Scientist: The target is a bacterial glycosyltransferase family 1 protein: MQKRIIDIDYQDTLDGPKGKLLADFMAATLKHGHDVRIASFGMVPRREKLIEIYGSFMASVLVVSKNTLIEGYAQTGAMMHDILVDDNPVVREDEAGFKDFCNRWVHPESATLIEELQDIARTELGFEWKPQVLEC

The starting nanobody, numbered sequentially along its chain, is: EVQLVESGGGLVQPGGSLRLSCAASDYLSSRYVMGWYRQAPGKGREFVAAINGRGRTNYADSVKGRFTISRDNSKNTVYLQMNSLRAEDTAVYYCAAFNLLTVTIDYWGQGTQVTVSS

Backbone model:
Amino acid sequence: MQKRIIDIDYQDTLDGPKGKLLADFMAATLKHGHDVRIASFGMVPRREKLIEIYGSFMASVLVVSKNTLIEGYAQTGAMMHDILVDDNPVVREDEAGFKDFCNRWVHPESATLIEELQDIARTELGFEWKPQVLEC
Amino acid sequence: EVQLVESGGGLVQPGGSLRLSCAASDYLSSRYVMGWYRQAPGKGREFVAAINGRGRTNYADSVKGRFTISRDNSKNTVYLQMNSLRAEDTAVYYCAAFNLLTVTIDYWGQGTQVTVSS
């Protein structure tokens, strides 16, 4: 299975009510040899604070700005996200160019979030994800 | 450390063709997007073409239909086929490796001169 990049937005996503569930998914993704980024427009807590809130796996999570991703997409036409969890993605699913921007998008407040993330783990990441945090 | 080495530049008449090559000194994973950029005298460096690890291509509007980017993974080499060359294509052409993970250009070539003149 090829190494993937999982992008998680911070505001209204990781810092929202599903944050601990998403953190569990991020940790599992790293454990299985994939890369994880926090992709944000706004302020993201310093790494020490992220570790305190979510766990030591945050030492291995990259933080990138969405502005940098937009510039990279504009300059290369490359898909900037493999898998994106974001309540408000830069290119929306129904806009022209979405498939060139993002392979797979999940809304953090989806009624089927766990099932969608389990499907992504199986089909894109090559592992079975069993959430360690069943209630948020 | 990876080095990128461009070749294939030169002097050509308008309407002519050139094929540029960019050889990488070591394997670059599919996480890199390989691209060509150019810089005319007194101008900023501008995007020309890119190809990702899955073979998807992108071109600047000014070169669409005339330039084709391709890659040969067995040779760690990226090519730019330039057809129907015009005077405004005169520039130093640079190969670059864009890192999708860090969202940075990690490697630049030294450049190869392309001159389109009568």

Colleague: All structures and binding effects here are predictions from modelled interfaces, not measurements.

Scientist: Can I order R31L/F98L/V103F without worrying about losing binding?

Colleague: No, predicted binding drops sharply. Binder R31 in CDR1 originally forms a salt bridge with target D35, while in CDR3, F98 rests on target G72 and T76, and V103 on target T68 and L69. The mutant has no reliable pose, so the cause is unresolved.

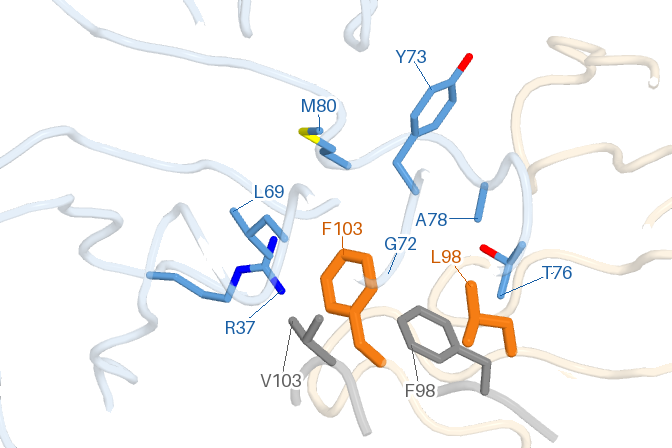
V103F and F98L near target L69, G72 and T76, with old side chains gray, new ones orange and target residues blue. Throughout, dashed lines are the polar contacts of just the one model drawn; the text goes by what most predictions agree on, which may be fewer bonds.

Scientist: What would you expect N58W/L100E/L101Y to do to binding?

Colleague: Probably weaken it greatly. Binder N58 in CDR2 lies against target T76 and G77. In CDR3, L100 and L101 make backbone hydrogen bonds with target R37, and L101 also fits against target I5, D35 and L62. Added bulk or charge might disrupt this, but no dependable complex emerges.

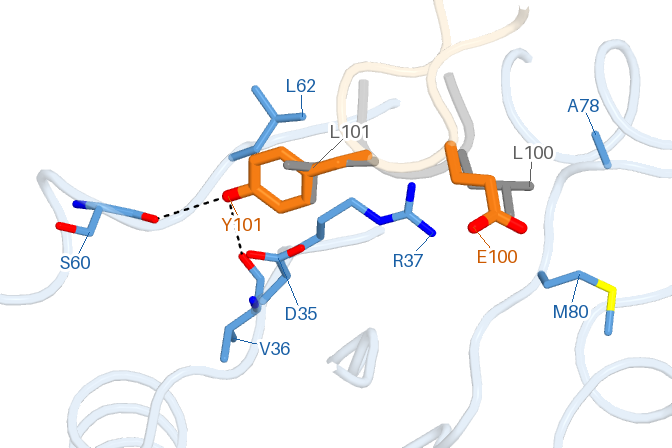
L101Y and L100E near target D35, R37 and L62.

Scientist: Does V103P outperform the incumbent, still our starting design?

Colleague: No, they are predicted to perform alike. Proline, also small and nonpolar, keeps valine's contacts with target T68 and L69 and adds target V64, without evident benefit.

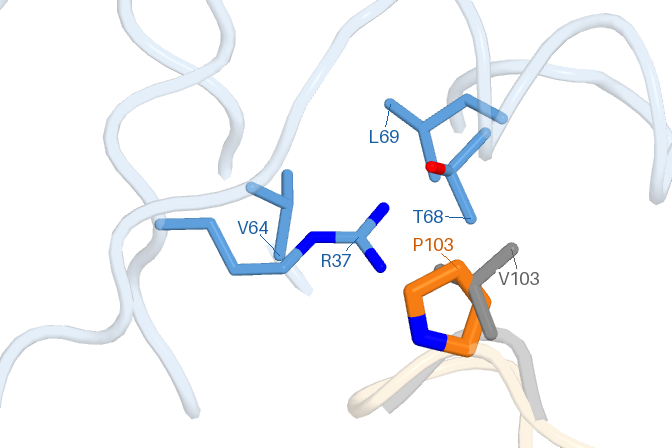
V103P near target V64, T68 and L69.

Scientist: Would R31D/R54A/L101K bind better or worse?

Colleague: About the same, as modelled. Binder D31 now faces a like charge in target D35, while K101 takes over that salt bridge but loses packing on target I5. Position 54 in CDR2 makes little contact either way, and binder R56 loses its salt bridge to target D100. Gains and losses may cancel.

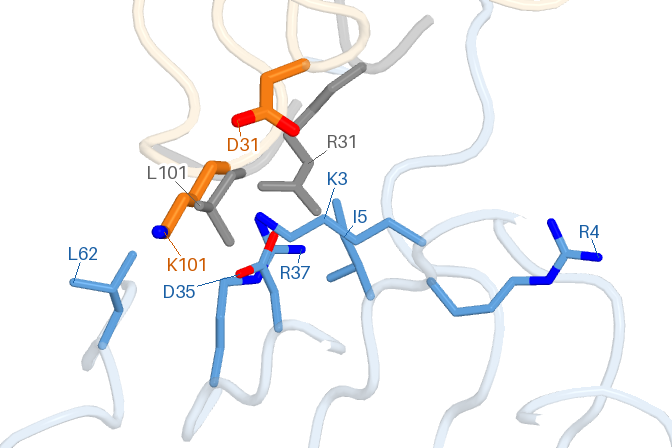
L101K and R31D near target K3, I5 and D35.

Scientist: Suppose someone swapped in A50V/N58T/V103S. Would that be an upgrade?

Colleague: No, a large predicted downgrade. Binder A50 in CDR2 and N58 both originally touch target T76, and serine would offer less nonpolar surface than V103 to target L69. Without a credible pose, I can't separate these effects.

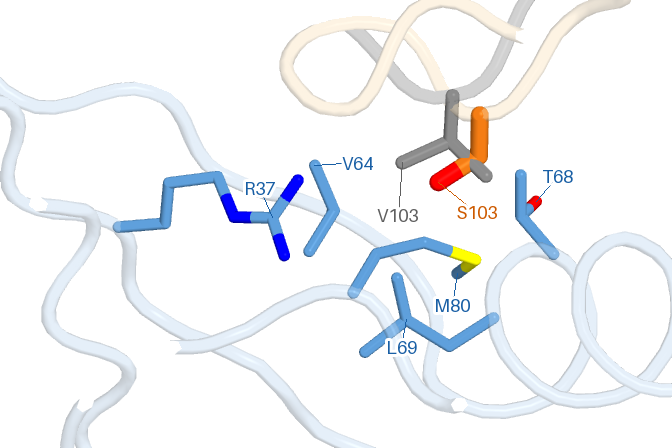
V103S near target T68 and L69.

Scientist: Can I safely order N58Y/L101Y/V103S?

Colleague: No, binding likely falls steeply. Tyrosines replace smaller binder residues beside target T76 and L62, and position 103 again turns polar. The placement is too uncertain to show which matters.

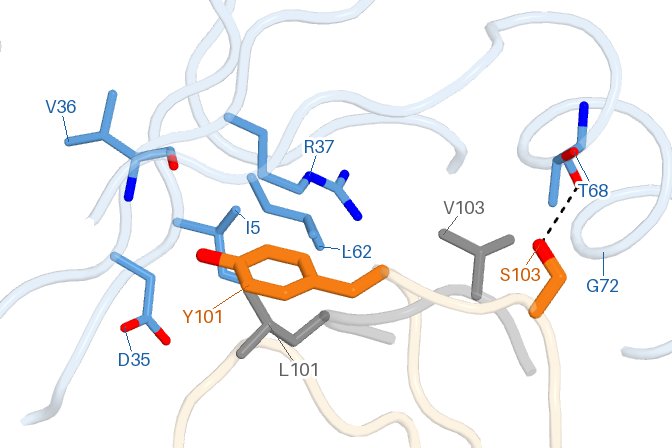
L101Y and V103S near target I5, L62 and T68.

Scientist: What do you expect from L100R?

Colleague: Probably stronger binding. Leucine offers only its backbone hydrogen bond to target R37. Arginine keeps that, lays its long chain against target I5 and M80, hydrogen-bonds to the backbone of target M79 and forms a salt bridge with target D82. It seems to suit a nonpolar patch ending in an acid. This becomes the incumbent.

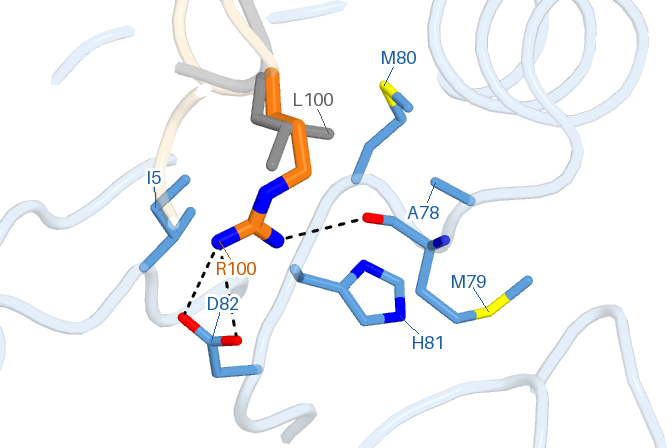
L100R near target I5, M79, M80 and D82.

Scientist: Does N52L/R54H/L101H outperform it?

Colleague: No, it is predicted to underperform. In CDR2, L52 sits more fully against target A78 than asparagine does, but H54 loses the hydrogen bond arginine now makes to target N103. Binder H101 loses target I5, and R100 slips off target M80. The losses plausibly outweigh the gain.

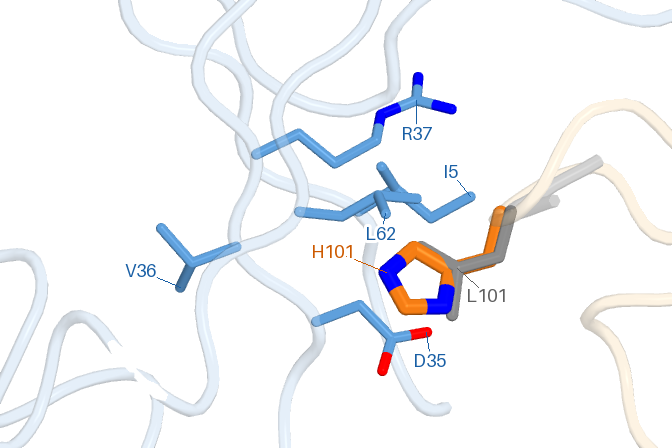
L101H near target I5, D35, R37 and L62.

Scientist: With R100 in place, would V103P bind better or worse?

Colleague: Far worse, by prediction. Proline touches target T68 and M80 just as valine now does, but binder R100 loses its packing on M80. Perhaps proline's constrained backbone suits the loop less once arginine is present, though the contacts hardly explain so large a drop.

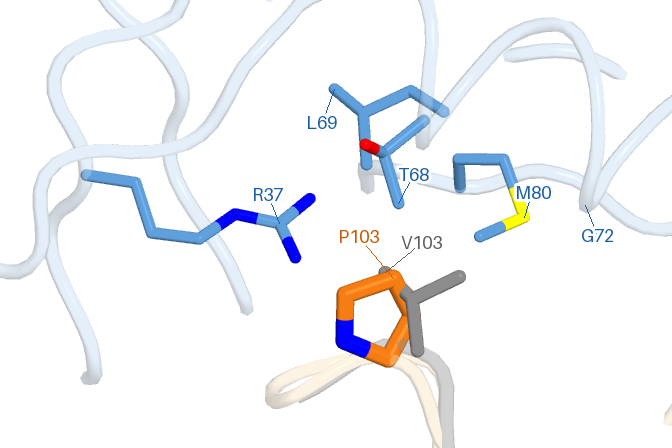
V103P near target T68 and M80.

Scientist: Would R31L/R100L/V103F be an upgrade?

Colleague: No, a major computed downgrade. It removes the arginines that pair with target D35 and D82, and puts a large ring where valine meets target T68 and M80. No trustworthy pose remains to apportion the loss.

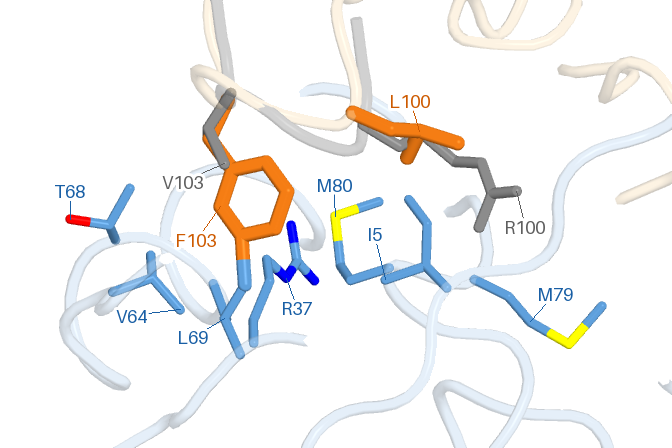
R100L and V103F near target I5, T68 and M80.

Scientist: Can I order R56Q without losing binding?

Colleague: Yes, predicted binding holds steady. This CDR2 arginine forms a salt bridge with target D100, whereas glutamine makes no lasting contact. The bridge seems dispensable, perhaps because water competes for those charges. The incumbent keeps R56.

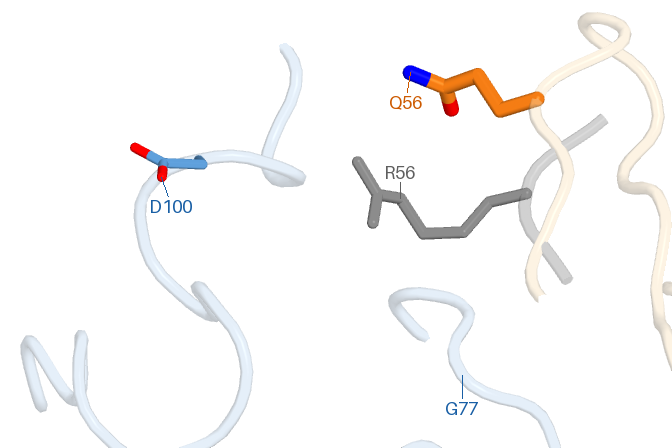
R56Q near target G77 and D100.

Scientist: What should A50T do to binding?

Colleague: Probably strengthen it. Alanine simply rests against target T76. Threonine keeps that packing, and its hydroxyl allows a hydrogen bond to the same residue's backbone, which likely explains the gain. The incumbent now carries L100R and A50T.

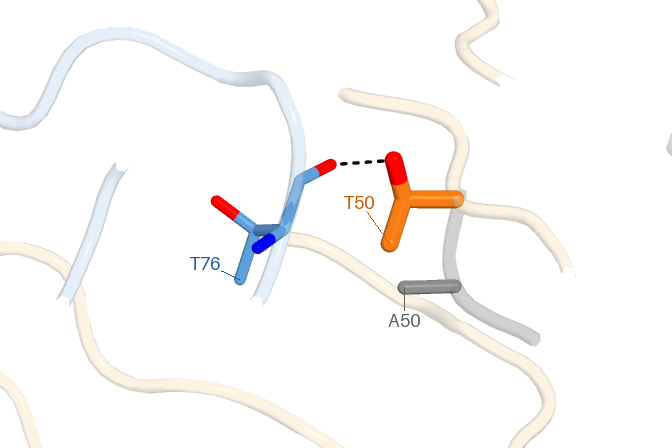
A50T beside target T76.

Scientist: Does R31F/R100Y/L101G beat that design?

Colleague: No, its predicted binding is far weaker. The aromatics cannot replace the arginines' salt bridges to target D35 and D82, and glycine has no side chain to cover target I5 and L62. That is inference, since the mutant finds no convincing pose.

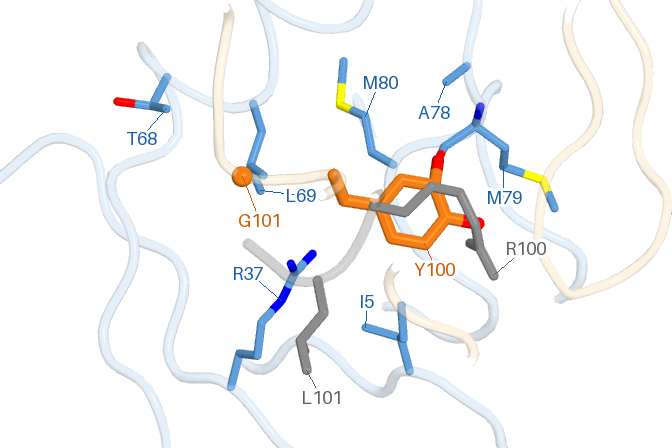
R100Y and L101G near target I5, R37 and M80.

Scientist: Would G53Y bind better or worse?

Colleague: Neither, in the prediction. Glycine at this CDR2 position has no stable contact, while tyrosine leans on target D82 and hydrogen-bonds to it. However, binder R54 loses its contact with target N103 and a salt bridge to target E124, possibly offsetting that. The incumbent stays.

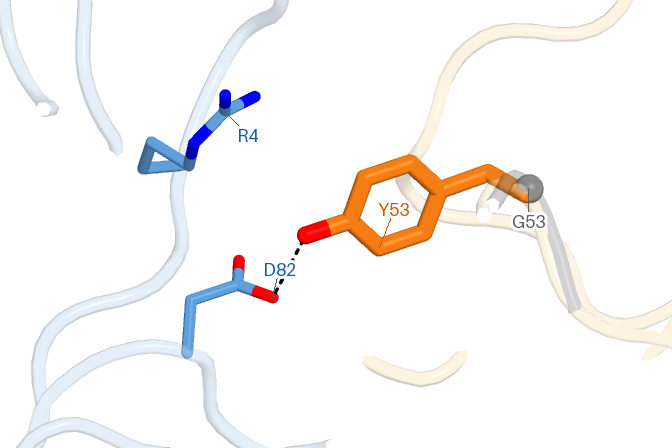
G53Y near target R4 and D82.

Scientist: Suppose someone swapped in Y27K/T50S/R100W. An upgrade?

Colleague: No, a steep predicted downgrade. Binder Y27 in CDR1 only grazes target Q2. Serine removes a methyl beside target T76, and tryptophan cannot form a salt bridge with target D82. With the pose unsettled, none can be singled out.

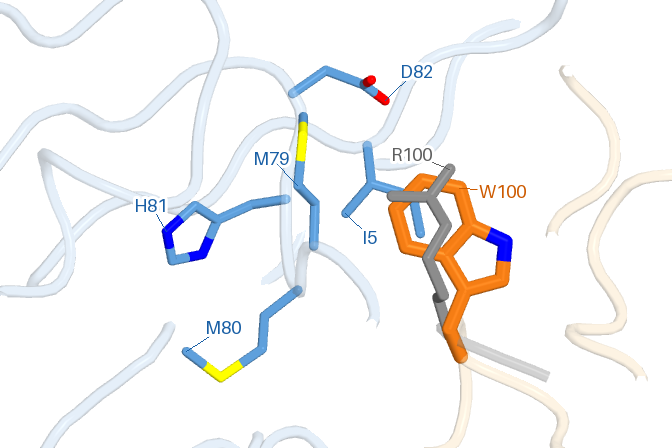
R100W near target I5, M80 and D82.

Scientist: Can I order S29D/G53Y/I105V without risking binding?

Colleague: Yes, binding is expected to improve. Binder Y53 hydrogen-bonds to target D82 and now packs against target Q2 and R4 as well, although binder R31 loses its salt bridge to target D35. Positions 29 in CDR1 and 105 in CDR3 make no persistent contact before or after. Since G53Y alone is neutral, they may help indirectly, but the credit belongs to the combination. All three join the incumbent.

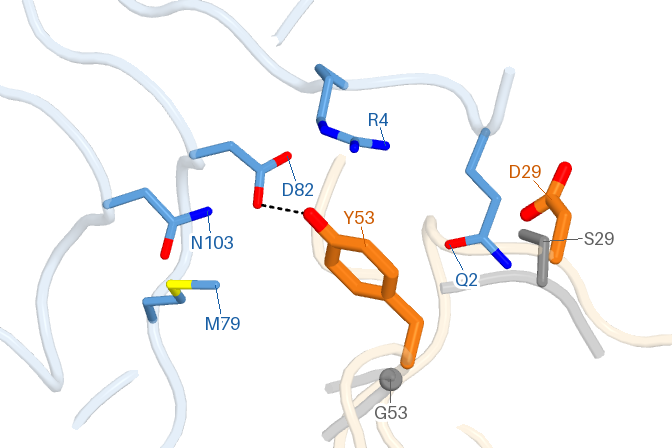
G53Y and S29D near target Q2, R4 and D82.

Scientist: What would you expect from V33S?

Colleague: Probably weaker binding. This CDR1 valine sits against target A78, which serine scarcely reaches. Despite some new contacts nearby, binder T50 loses its hold on target T76, and R100 leaves target M80. Valine's nonpolar bulk may help seat its neighbours.

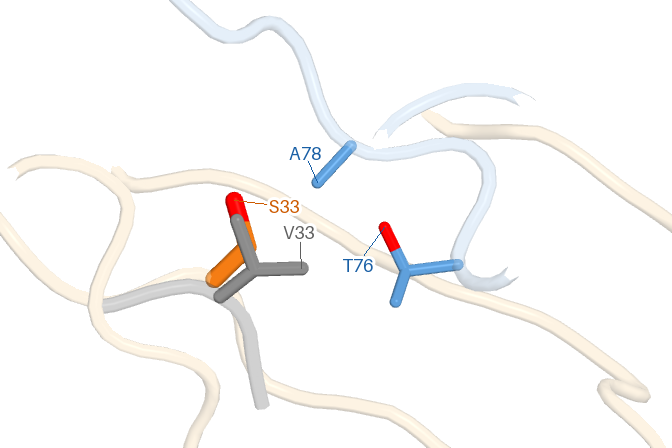
V33S near target T76 and A78.

Scientist: Does S30T/T50S/R100K outperform the incumbent?

Colleague: No, it is predicted to fall far short. In CDR1, T30 keeps serine's contacts with target Q2 and K3. Binder K100 keeps arginine's, including the salt bridge to target D82. Binder S50 still hydrogen-bonds to target T76 but no longer packs against it, and Y53 loses packing on target Q2 and D82. Those losses may contribute, but explain the size of the drop only partly.

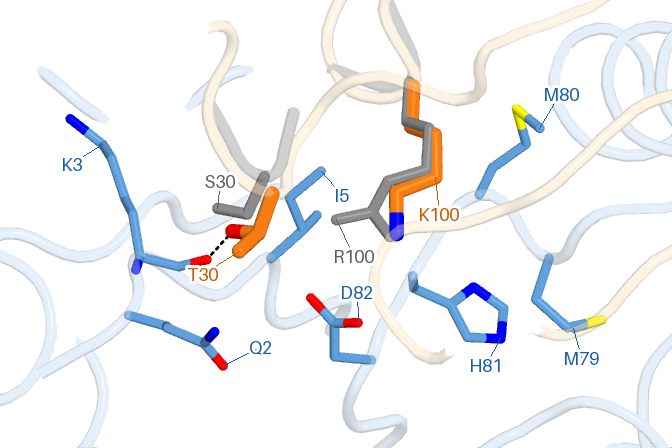
R100K and S30T near target Q2, K3, M80 and D82.

Scientist: Which design is best overall?

Colleague: The one carrying S29D/A50T/G53Y/L100R/I105V, with a confidently modelled interface and far better predicted binding than the start: EVQLVESGGGLVQPGGSLRLSCAASDYLDSRYVMGWYRQAPGKGREFVATINYRGRTNYADSVKGRFTISRDNSKNTVYLQMNSLRAEDTAVYYCAAFNRLTVTVDYWGQGTQVTVSS

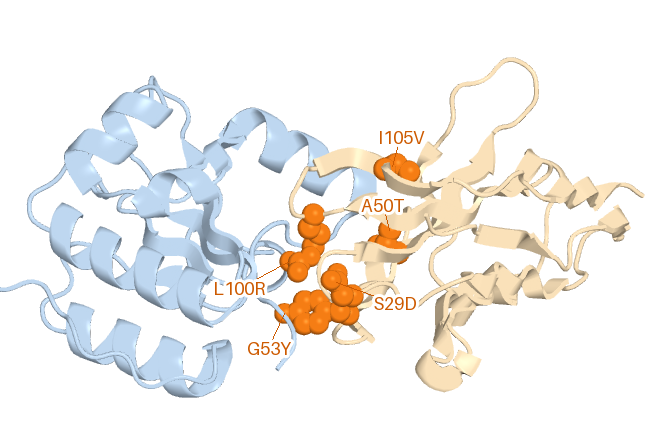
The final complex, with the target pale blue, the binder pale orange and side chains differing from the start as orange spheres.

Scientist: What does this target want from a binder?

Colleague: The predictions favor side chains that combine packing with a polar bond. Arginine at binder position 100 spans target I5 and M80 to reach D82, and threonine at 50 both touches and hydrogen-bonds to target T76. Tyrosine at 53 meets target Q2, R4 and D82, though its benefit appears only alongside D29 and V105.

Around these, the favored design keeps nonpolar residues: binder V33 on target A78, F47 and F98 on target T76, L101 on target I5 and L62, and V103 on target T68. Binder positions 100 and 101 also hold target R37 through backbone hydrogen bonds, while the salt bridges from binder R31 and R56 look expendable.

The predictions argue against serine at binder position 33, and proline at 103 once R100 is present. Replacing R100 or T50, or putting an aromatic at 101 or 103, also fares poorly, though only combined substitutions support that warning.